Side-chain replacements in a minibinder against a MaoC-like protein

Target, a MaoC-like domain-containing protein from Bacteroidota (possibly one domain of it): MNTIQRPKIDDVFTFDFTFTEEEIQLYAKISGDCNPIHVSESYSKDTIFGRCIVHGYYSISIFSKVYGTLLYPEEHILISQNAKYLKPIFTGIEYTSIFTVKEIHPDKNRVLYKNEIFQKETGELKVTGEALLMNRKHYSW

Starting design, an 83-residue minibinder: SSERYRELSGLIAELEAQMAEIEKELEPLQKEWRKALANLVKGTKEARREFYKATEKVGKVDDKWDKKHFKVMRAKKERKENQ

Co-folded model of the target and the binder:
């Protein structure tokens, strides 16, 4: 058991990322959400945002990448996720996502994470939420 | 109307000047926030405390900037309609 890492309350994991315009166009086709606020610069330049905004559901897809590939990825199963979309996310801007262990429930092999997305250069909080993850390998003390 | 166009131009200029002053206030706070973010990987309670303290300072001032920016974008749209 000496090589298996275990989360602790208040452990923090960070992941830096940028969305591309190509990704957003592809996501619009895959999801069917082709609302011009996401895909038409000519439409979006005249809105209060001044440019296209990333779909809210796509912005939190970064959490799936982290849980599935980086943070205890073996046998990592998403149970629930909530999100508040406080400010718009744009392509071509560097963001940092922050994952904080809030609760540990080893009797159910689960950890509750706080999820946050900040704009990295400005410190502006864009998205906040919580996710409950199950992992029978890593969350079984 | 040309009167409304000039009125909106004056409002936009005033708001943009106020935003520029806020940006001067933000710059050192954002610099401290980036330092706090870089230290967060240390995983200490102190690093977490300082990060969220810096986040709060940035957030309070950035909210002021955002309110004015929102008004500028709205005024520019209306001004274009009076061109």
């Amino acid at each position: 058991m000496n090589t298996i890492q275990r989360p602790k309350i208040d452990d923090v994991f960070t992941f830096d990322f940028t969305f591309t315009e190509e990704e957003i166009q592809l996501y619009a086709k895959i999801s069917g959400d082709c609302n011009p606020i996401h895909v038409s610069e000519s439409y979006s330049k005249d809105t209060i945002f001044g440019r296209c905004i990333v779909h809210g559901y796509y912005s939190i897809s970064i959490f799936s990448k982290v849980y599935g590939t980086l943070l205890y990825p073996e046998e990592h199963i998403l149970i629930s996720q909530n999100a508040k979309y406080l400010k718009p996310i744009f392509t071509g801007i560097e963001y940092t996502s922050i994952f904080t262990v809030k609760e540990i429930h080893p009797d159910k092999n689960r950890v509750l994470y706080k999820n946050e997305i900040f704009q990295k250069e400005t410190g502006e909080l864009k998205v906040t939420g919580e996710a409950l993850l199950m992992n029978r390998k890593h969350y079984s003390w | 109307s040309s009167e409304r166009y000039r009125e909106l131009s004056g409002l936009i200029a005033e708001l943009e000047a106020q935003m520029a002053e806020i940006e001067k206030e933000l710059e050192p706070l954002q610099k401290e926030w980036r330092k706090a973010l870089a230290n967060l990987v240390k995983g200490t309670k102190e690093a977490r405390r300082e990060f969220y303290k810096a986040t709060e300072k940035v957030g309070k001032v950035d909210d002021k900037w955002d309110k004015k920016h929102f008004k500028v974008m709205r005024a520019k749209k209306e001004r274009k309609e009076n061109q």

Two binder helices lay across a target surface formed by strand residues, including Val12, Thr96, Ile98, Glu116 and Phe118, and the loop from Lys120 to Leu125. The second helix continued past target Lys87 to Asp46 and Ile48. All structures and outcomes were computed, and none was confirmed by experiment.

The first variant carried Leu37Pro, replacing a leucine in the binder's first helix that rested on target Thr96 and Lys120. The predicted verdict for binding was severe impairment relative to the starting design. No reliable complex emerged, probably because proline lacks a backbone amide hydrogen and disrupts helices.

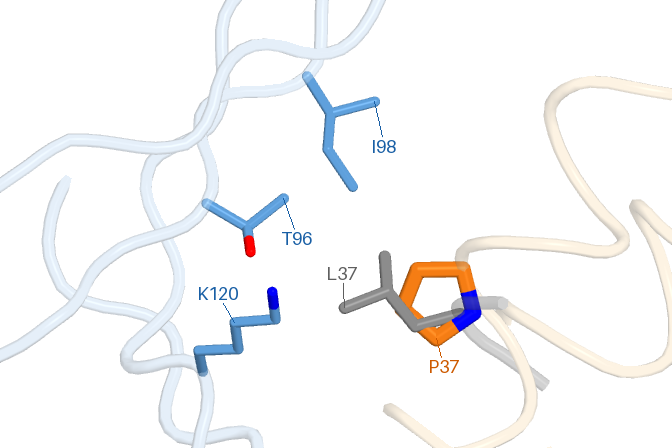
Leu37Pro near target Thr96, Ile98 and Lys120, with the old side chain gray, the new one orange and target residues blue. The close-ups each come from a single predicted structure, whose polar contacts are dashed; the text goes by what most predictions agree on, which may be fewer bonds.

Leu37Tyr replaced the same leucine with an aromatic residue. Predicted affinity rose, and this became the best design so far. The tyrosine lay against target Thr96 and Ile98 and formed hydrogen bonds with Asp16 and Thr96. A ring tipped with a hydroxyl plausibly suited this partly nonpolar, partly polar patch.

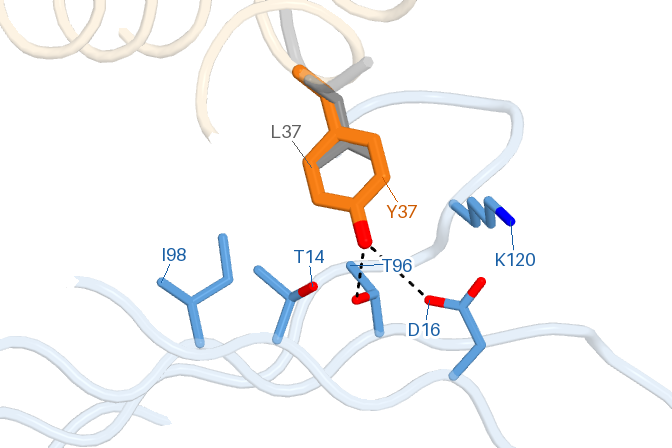
Leu37Tyr near target Asp16, Thr96 and Ile98.

Gly59Met added a side chain to the binder's second helix, where glycine had made no consistent target contact. Modelled binding came out far weaker than for the best design so far. The variant had no dependable placement on the target, leaving the cause unclear.

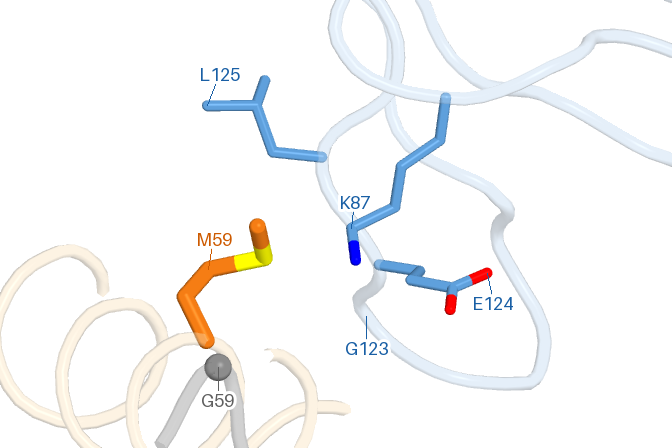
Gly59Met near target Lys87, Glu124 and Leu125.

Tyr37Gln exchanged the ring that touched target Asp16, Thr96 and Ile98 for an amide. The computed result was a large impairment, with no convincing bound arrangement. Glutamine can form hydrogen bonds but may have offered too little of the nonpolar surface that leucine and tyrosine both supplied.

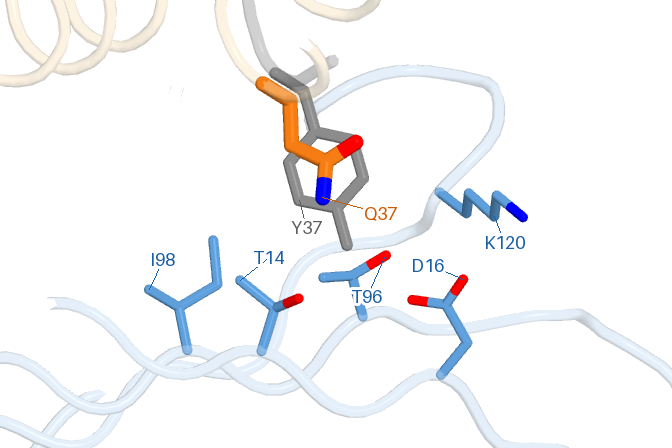
Tyr37Gln near target Asp16, Thr96 and Ile98.

Asp62Ser removed a binder carboxylate that formed a salt bridge with target Lys87 but also pressed against the like-charged Glu124. Predicted affinity increased, and the replacement was kept. Serine hydrogen-bonded to Lys87 and still touched Glu124, while binder Val58 gained contact with target Gly123. Relief of repulsion apparently outweighed the lost salt bridge.

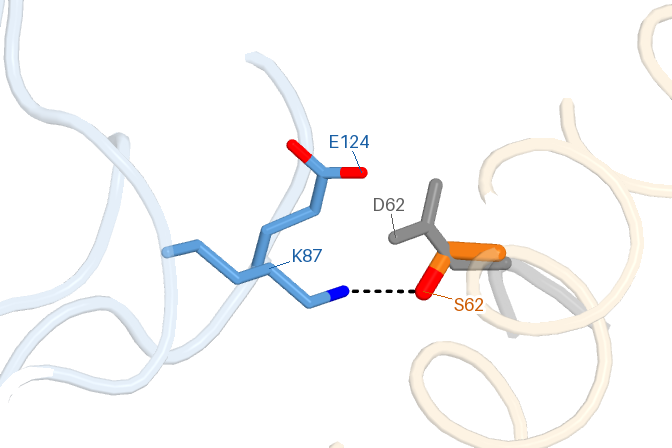
Asp62Ser near target Lys87 and Glu124.

Trp33Phe shrank a first-helix ring that lay against target Phe118, Lys120 and Gly123. Binding was predicted to be weaker than for the best design so far. Phenylalanine retained only Gly123, and binder Tyr37 lost contact with target Ile98. New hydrogen bonds from binder Thr55 and Ser62 to the target loop did not appear to make up for the reduced packing.

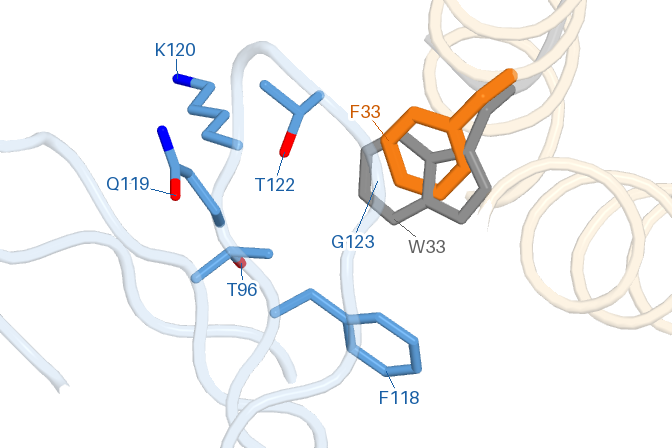
Trp33Phe near target Phe118, Lys120 and Gly123.

The next variant combined Trp33Gln, at the same tryptophan, with Tyr52Asp, at a tyrosine that touched and hydrogen-bonded to target Glu116. The pair impaired predicted binding. Gln33 reached only target Gly123, hydrogen-bonding to its backbone, and Asp52 placed a negative charge near Glu116. Several neighboring contacts rearranged, with binder Arg48 gaining a salt bridge to Glu116 and Arg34 losing its hold on target Glu121. Lost packing and added repulsion were both plausible causes and could not be separated.

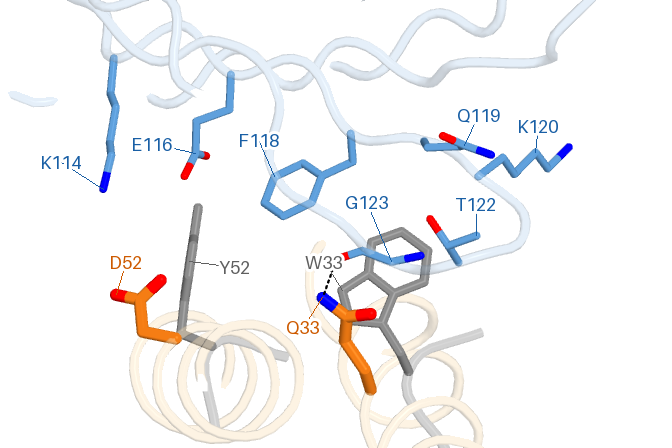
Trp33Gln and Tyr52Asp near target Glu116, Phe118 and Gly123.

Thr55Ile enlarged a second-helix residue that sat against target Phe118. Computed affinity fell sharply, and the binder could not be placed with confidence. Although isoleucine often pairs well with aromatic rings, the space here may have been too tight for it.

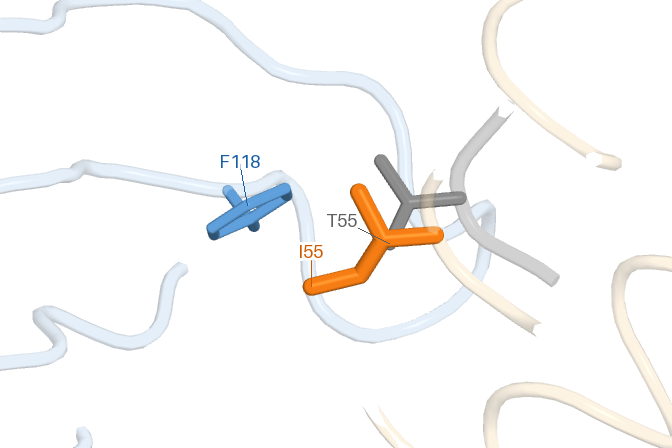
Thr55Ile near target Phe118.

Thr55Val exchanged that threonine's hydroxyl for a methyl group. Modelled binding was about equal to that of the best design so far, and threonine was retained. Valine still touched target Phe118, although binder Arg34 no longer packed against target Glu121. Size therefore seemed to matter more than the hydroxyl.

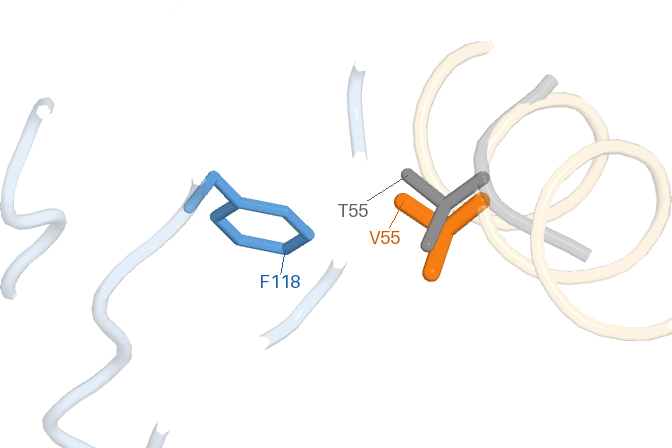
Thr55Val near target Phe118.

Thr55Lys put a long, charged side chain at the same position beside target Phe118. The prediction was a marked impairment. Lysine kept the Phe118 contact and formed a salt bridge with target Glu116, but also approached the positive Lys114. Binder Tyr52 gained a hydrogen bond to target Thr100. Crowding and repulsion probably cost more than the new bonds returned.

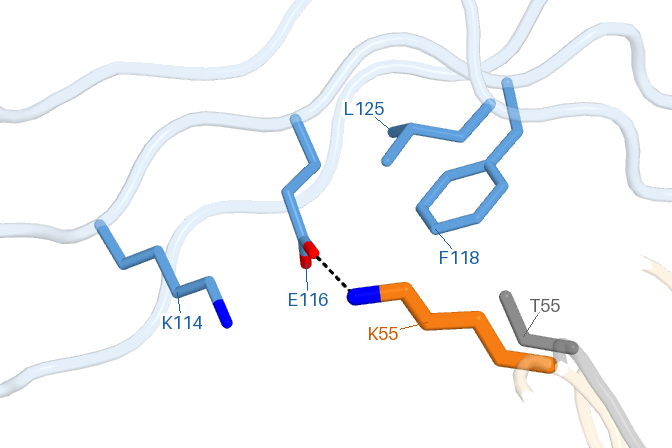
Thr55Lys near target Lys114, Glu116 and Phe118.

Gly59Met was introduced again at the glycine that lacked steady contacts, now in a design containing Ser62. Predicted affinity rose, giving a new best design so far. Methionine settled against target Lys87, Glu124 and Leu125, and binder Ser62 switched its hydrogen bond from Lys87 to Glu124. The flexible, nonpolar chain apparently filled unused space. Only Asp62Ser, about one helical turn away, distinguished this variant from the earlier Gly59Met. That suggested the two positions were coupled, although variability in the prediction could not be excluded.

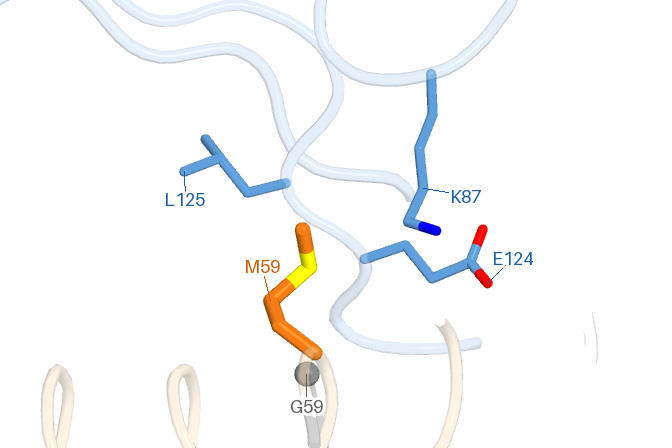
Gly59Met near target Lys87, Glu124 and Leu125.

Tyr37Leu restored the original residue in place of a tyrosine that now touched target Thr96 and Ile98 and hydrogen-bonded only to Thr96. Computed binding came out about the same, and tyrosine stayed. Leucine returned to Thr96 and Lys120, and binder Leu40 regained contact with target Val12. Tyrosine's earlier advantage thus seemed to depend on the surrounding design.

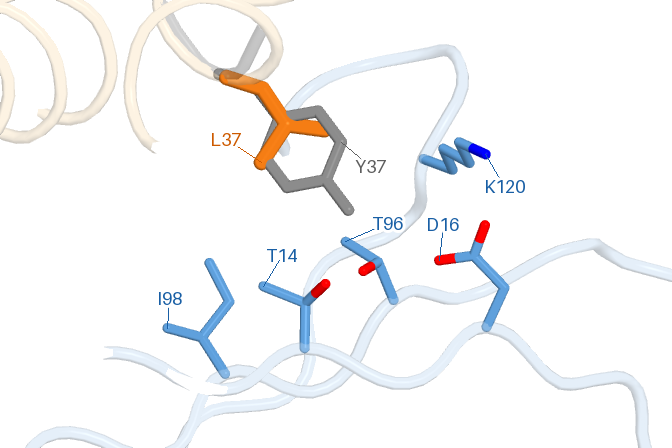
Tyr37Leu near target Thr96, Ile98 and Lys120.

Trp33Phe was repeated in the Met59 design, where tryptophan still spanned target Phe118, Lys120 and Gly123. This time the predicted impairment was large. Phenylalanine kept Phe118 and Gly123 but missed Lys120, and binder Tyr37 again lost target Ile98, though binder Arg34 gained a salt bridge with target Glu121. The losses common to both Trp33Phe variants suggested that the larger ring covered the loop better and helped seat Tyr37.

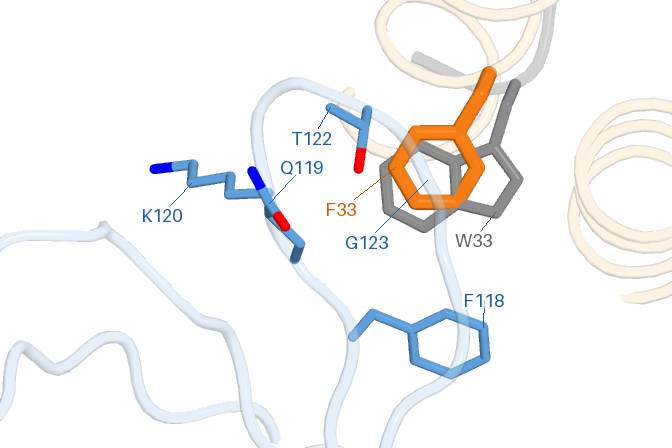
Trp33Phe near target Phe118, Lys120 and Gly123.

Asp66Glu lengthened a binder acid that paired with target Lys87 and lay near Glu124. Predicted affinity stayed level, and the replacement was not adopted. Glutamate preserved the salt bridge and avoided Glu124, so easing repulsion did not bring the benefit seen at position 62.

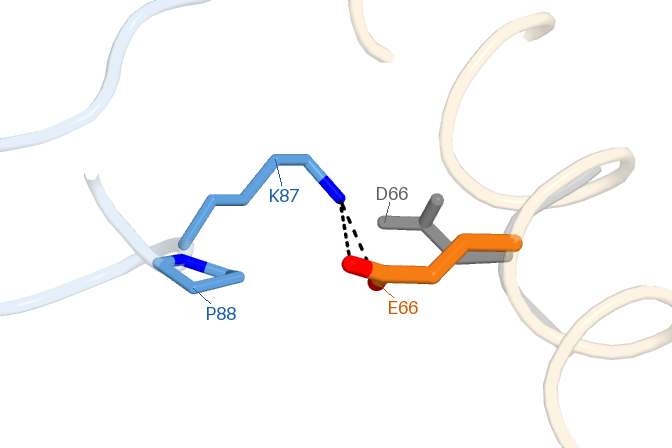
Asp66Glu near target Lys87 and Pro88.

Arg48Gln neutralized a binder residue that lay against target Asp10 and formed a salt bridge with it. Modelled binding was comparable to that of the best design so far, which kept its arginine. Glutamine hydrogen-bonded to the Asp10 backbone and touched target Val12, while binder Leu40 gained contacts with Val12 and Ile98. These may have offset the lost charge pair.

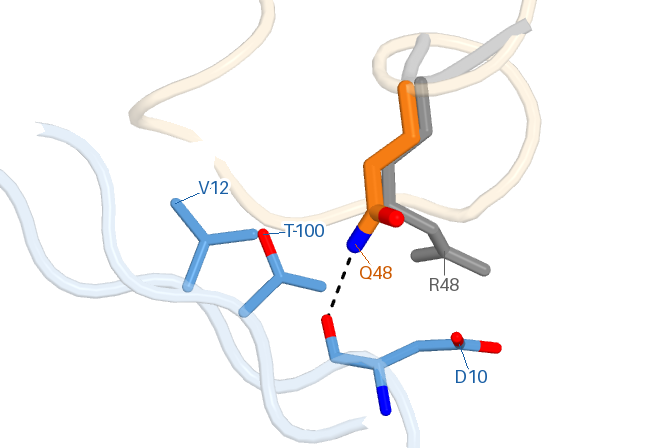
Arg48Gln near target Asp10, Val12 and Thr100.

Gln30Glu and Lys80Arg were made together, at a glutamine touching target Thr122 and a lysine paired with target Asp46. The predicted verdict was improvement, and both were carried forward. Each new residue kept its predecessor's contact, and binder Arg34 added a salt bridge to target Glu121. Glu30, one turn away, may have helped orient Arg34, but neither replacement was tested alone.

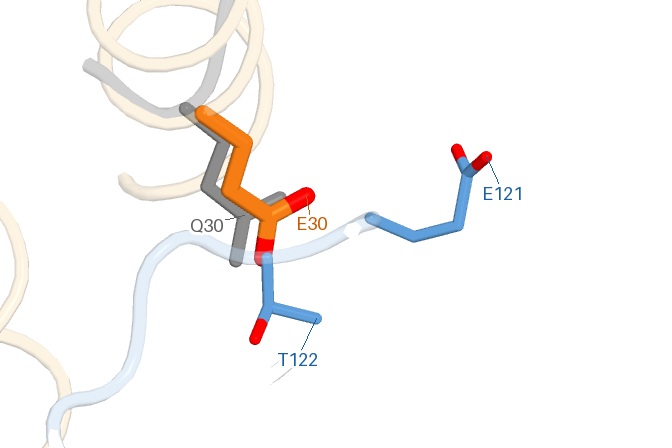
Gln30Glu near target Glu121 and Thr122.

Glu50Ala and Phe70Ala trimmed a glutamate with no consistent target contact and a ring resting on target Ile48. Computed affinity was essentially unchanged, and neither was kept. Ala50 made no steady contact either, while Ala70 still touched Ile48, suggesting that a large ring was dispensable there.

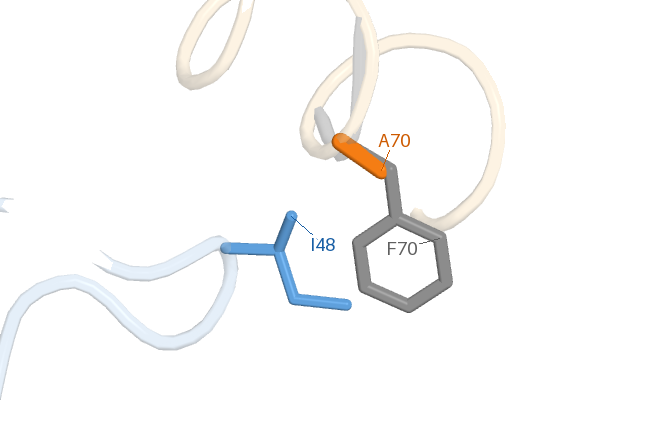
Phe70Ala near target Ile48.

Thr55Phe substituted an aromatic ring for the threonine against target Phe118. Predicted binding came out much weaker than for the best design so far, and no credible complex was obtained. Together with the isoleucine, valine and lysine variants, this pointed to a strict size limit.

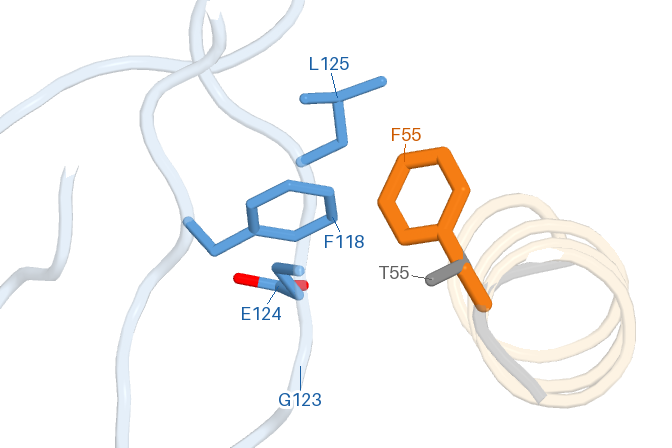
Thr55Phe laid onto the earlier design's pose, near target Phe118, Gly123, Glu124 and Leu125.

Trp33Ala and Met73Val removed the ring spanning target Phe118, Lys120 and Gly123 and shortened a methionine that touched target Ile48. The modelled outcome was severe impairment, without a well-defined binding arrangement. Given the Trp33Phe results, loss of tryptophan was the likelier cause, but a contribution from Val73 could not be ruled out.

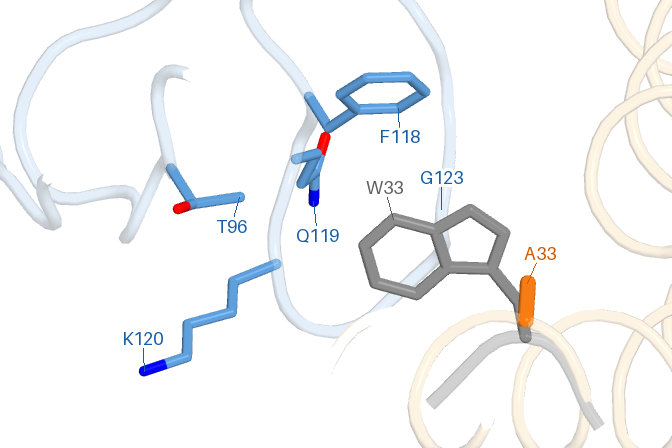
Trp33Ala laid onto the earlier design's pose, near target Phe118, Lys120 and Gly123.

The best design overall carried Gln30Glu, Leu37Tyr, Gly59Met, Asp62Ser and Lys80Arg. It had a confidently modelled interface and was predicted to bind far better than the starting design.

Final design: SSERYRELSGLIAELEAQMAEIEKELEPLEKEWRKAYANLVKGTKEARREFYKATEKVMKVSDKWDKKHFKVMRAKKERRENQ

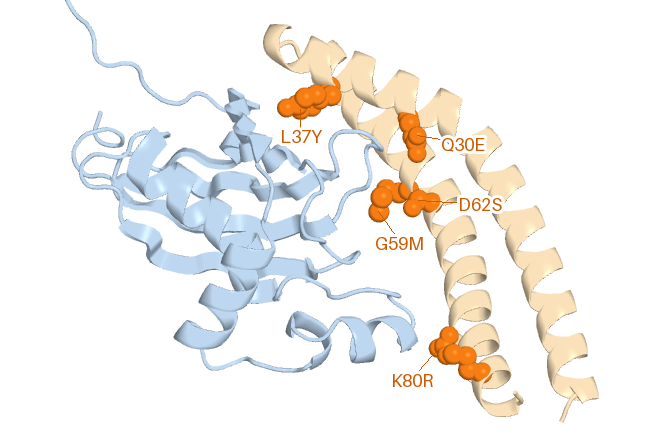
The final complex, with the target pale blue, the binder pale orange and side chains that differ from the start as orange spheres.

Taken together, the predictions favored close packing around target Phe118 and the adjoining loop, with tryptophan at binder position 33 and a small residue, threonine or valine, at 55. Position 37 called for substantial nonpolar surface against target Thr96, supplied by tyrosine or, in the later design, about equally by leucine. Beside target Lys87 and Glu124, the favored pair was a neutral serine at binder position 62 and methionine at 59. Binder Phe51 on target Ile98 and Phe118, and Tyr52 on target Glu116, completed the central contacts, although neither was tested alone.

The outer contacts were more permissive in the models. Binder position 48 accepted arginine or glutamine, 66 either acid, and 70 alanine alongside Glu50Ala, while Glu30 and Arg80 were favored as a pair. The predictions argued against smaller residues at 33, larger ones at 55, proline or glutamine at 37, and aspartate at 62, especially in combination with Met59.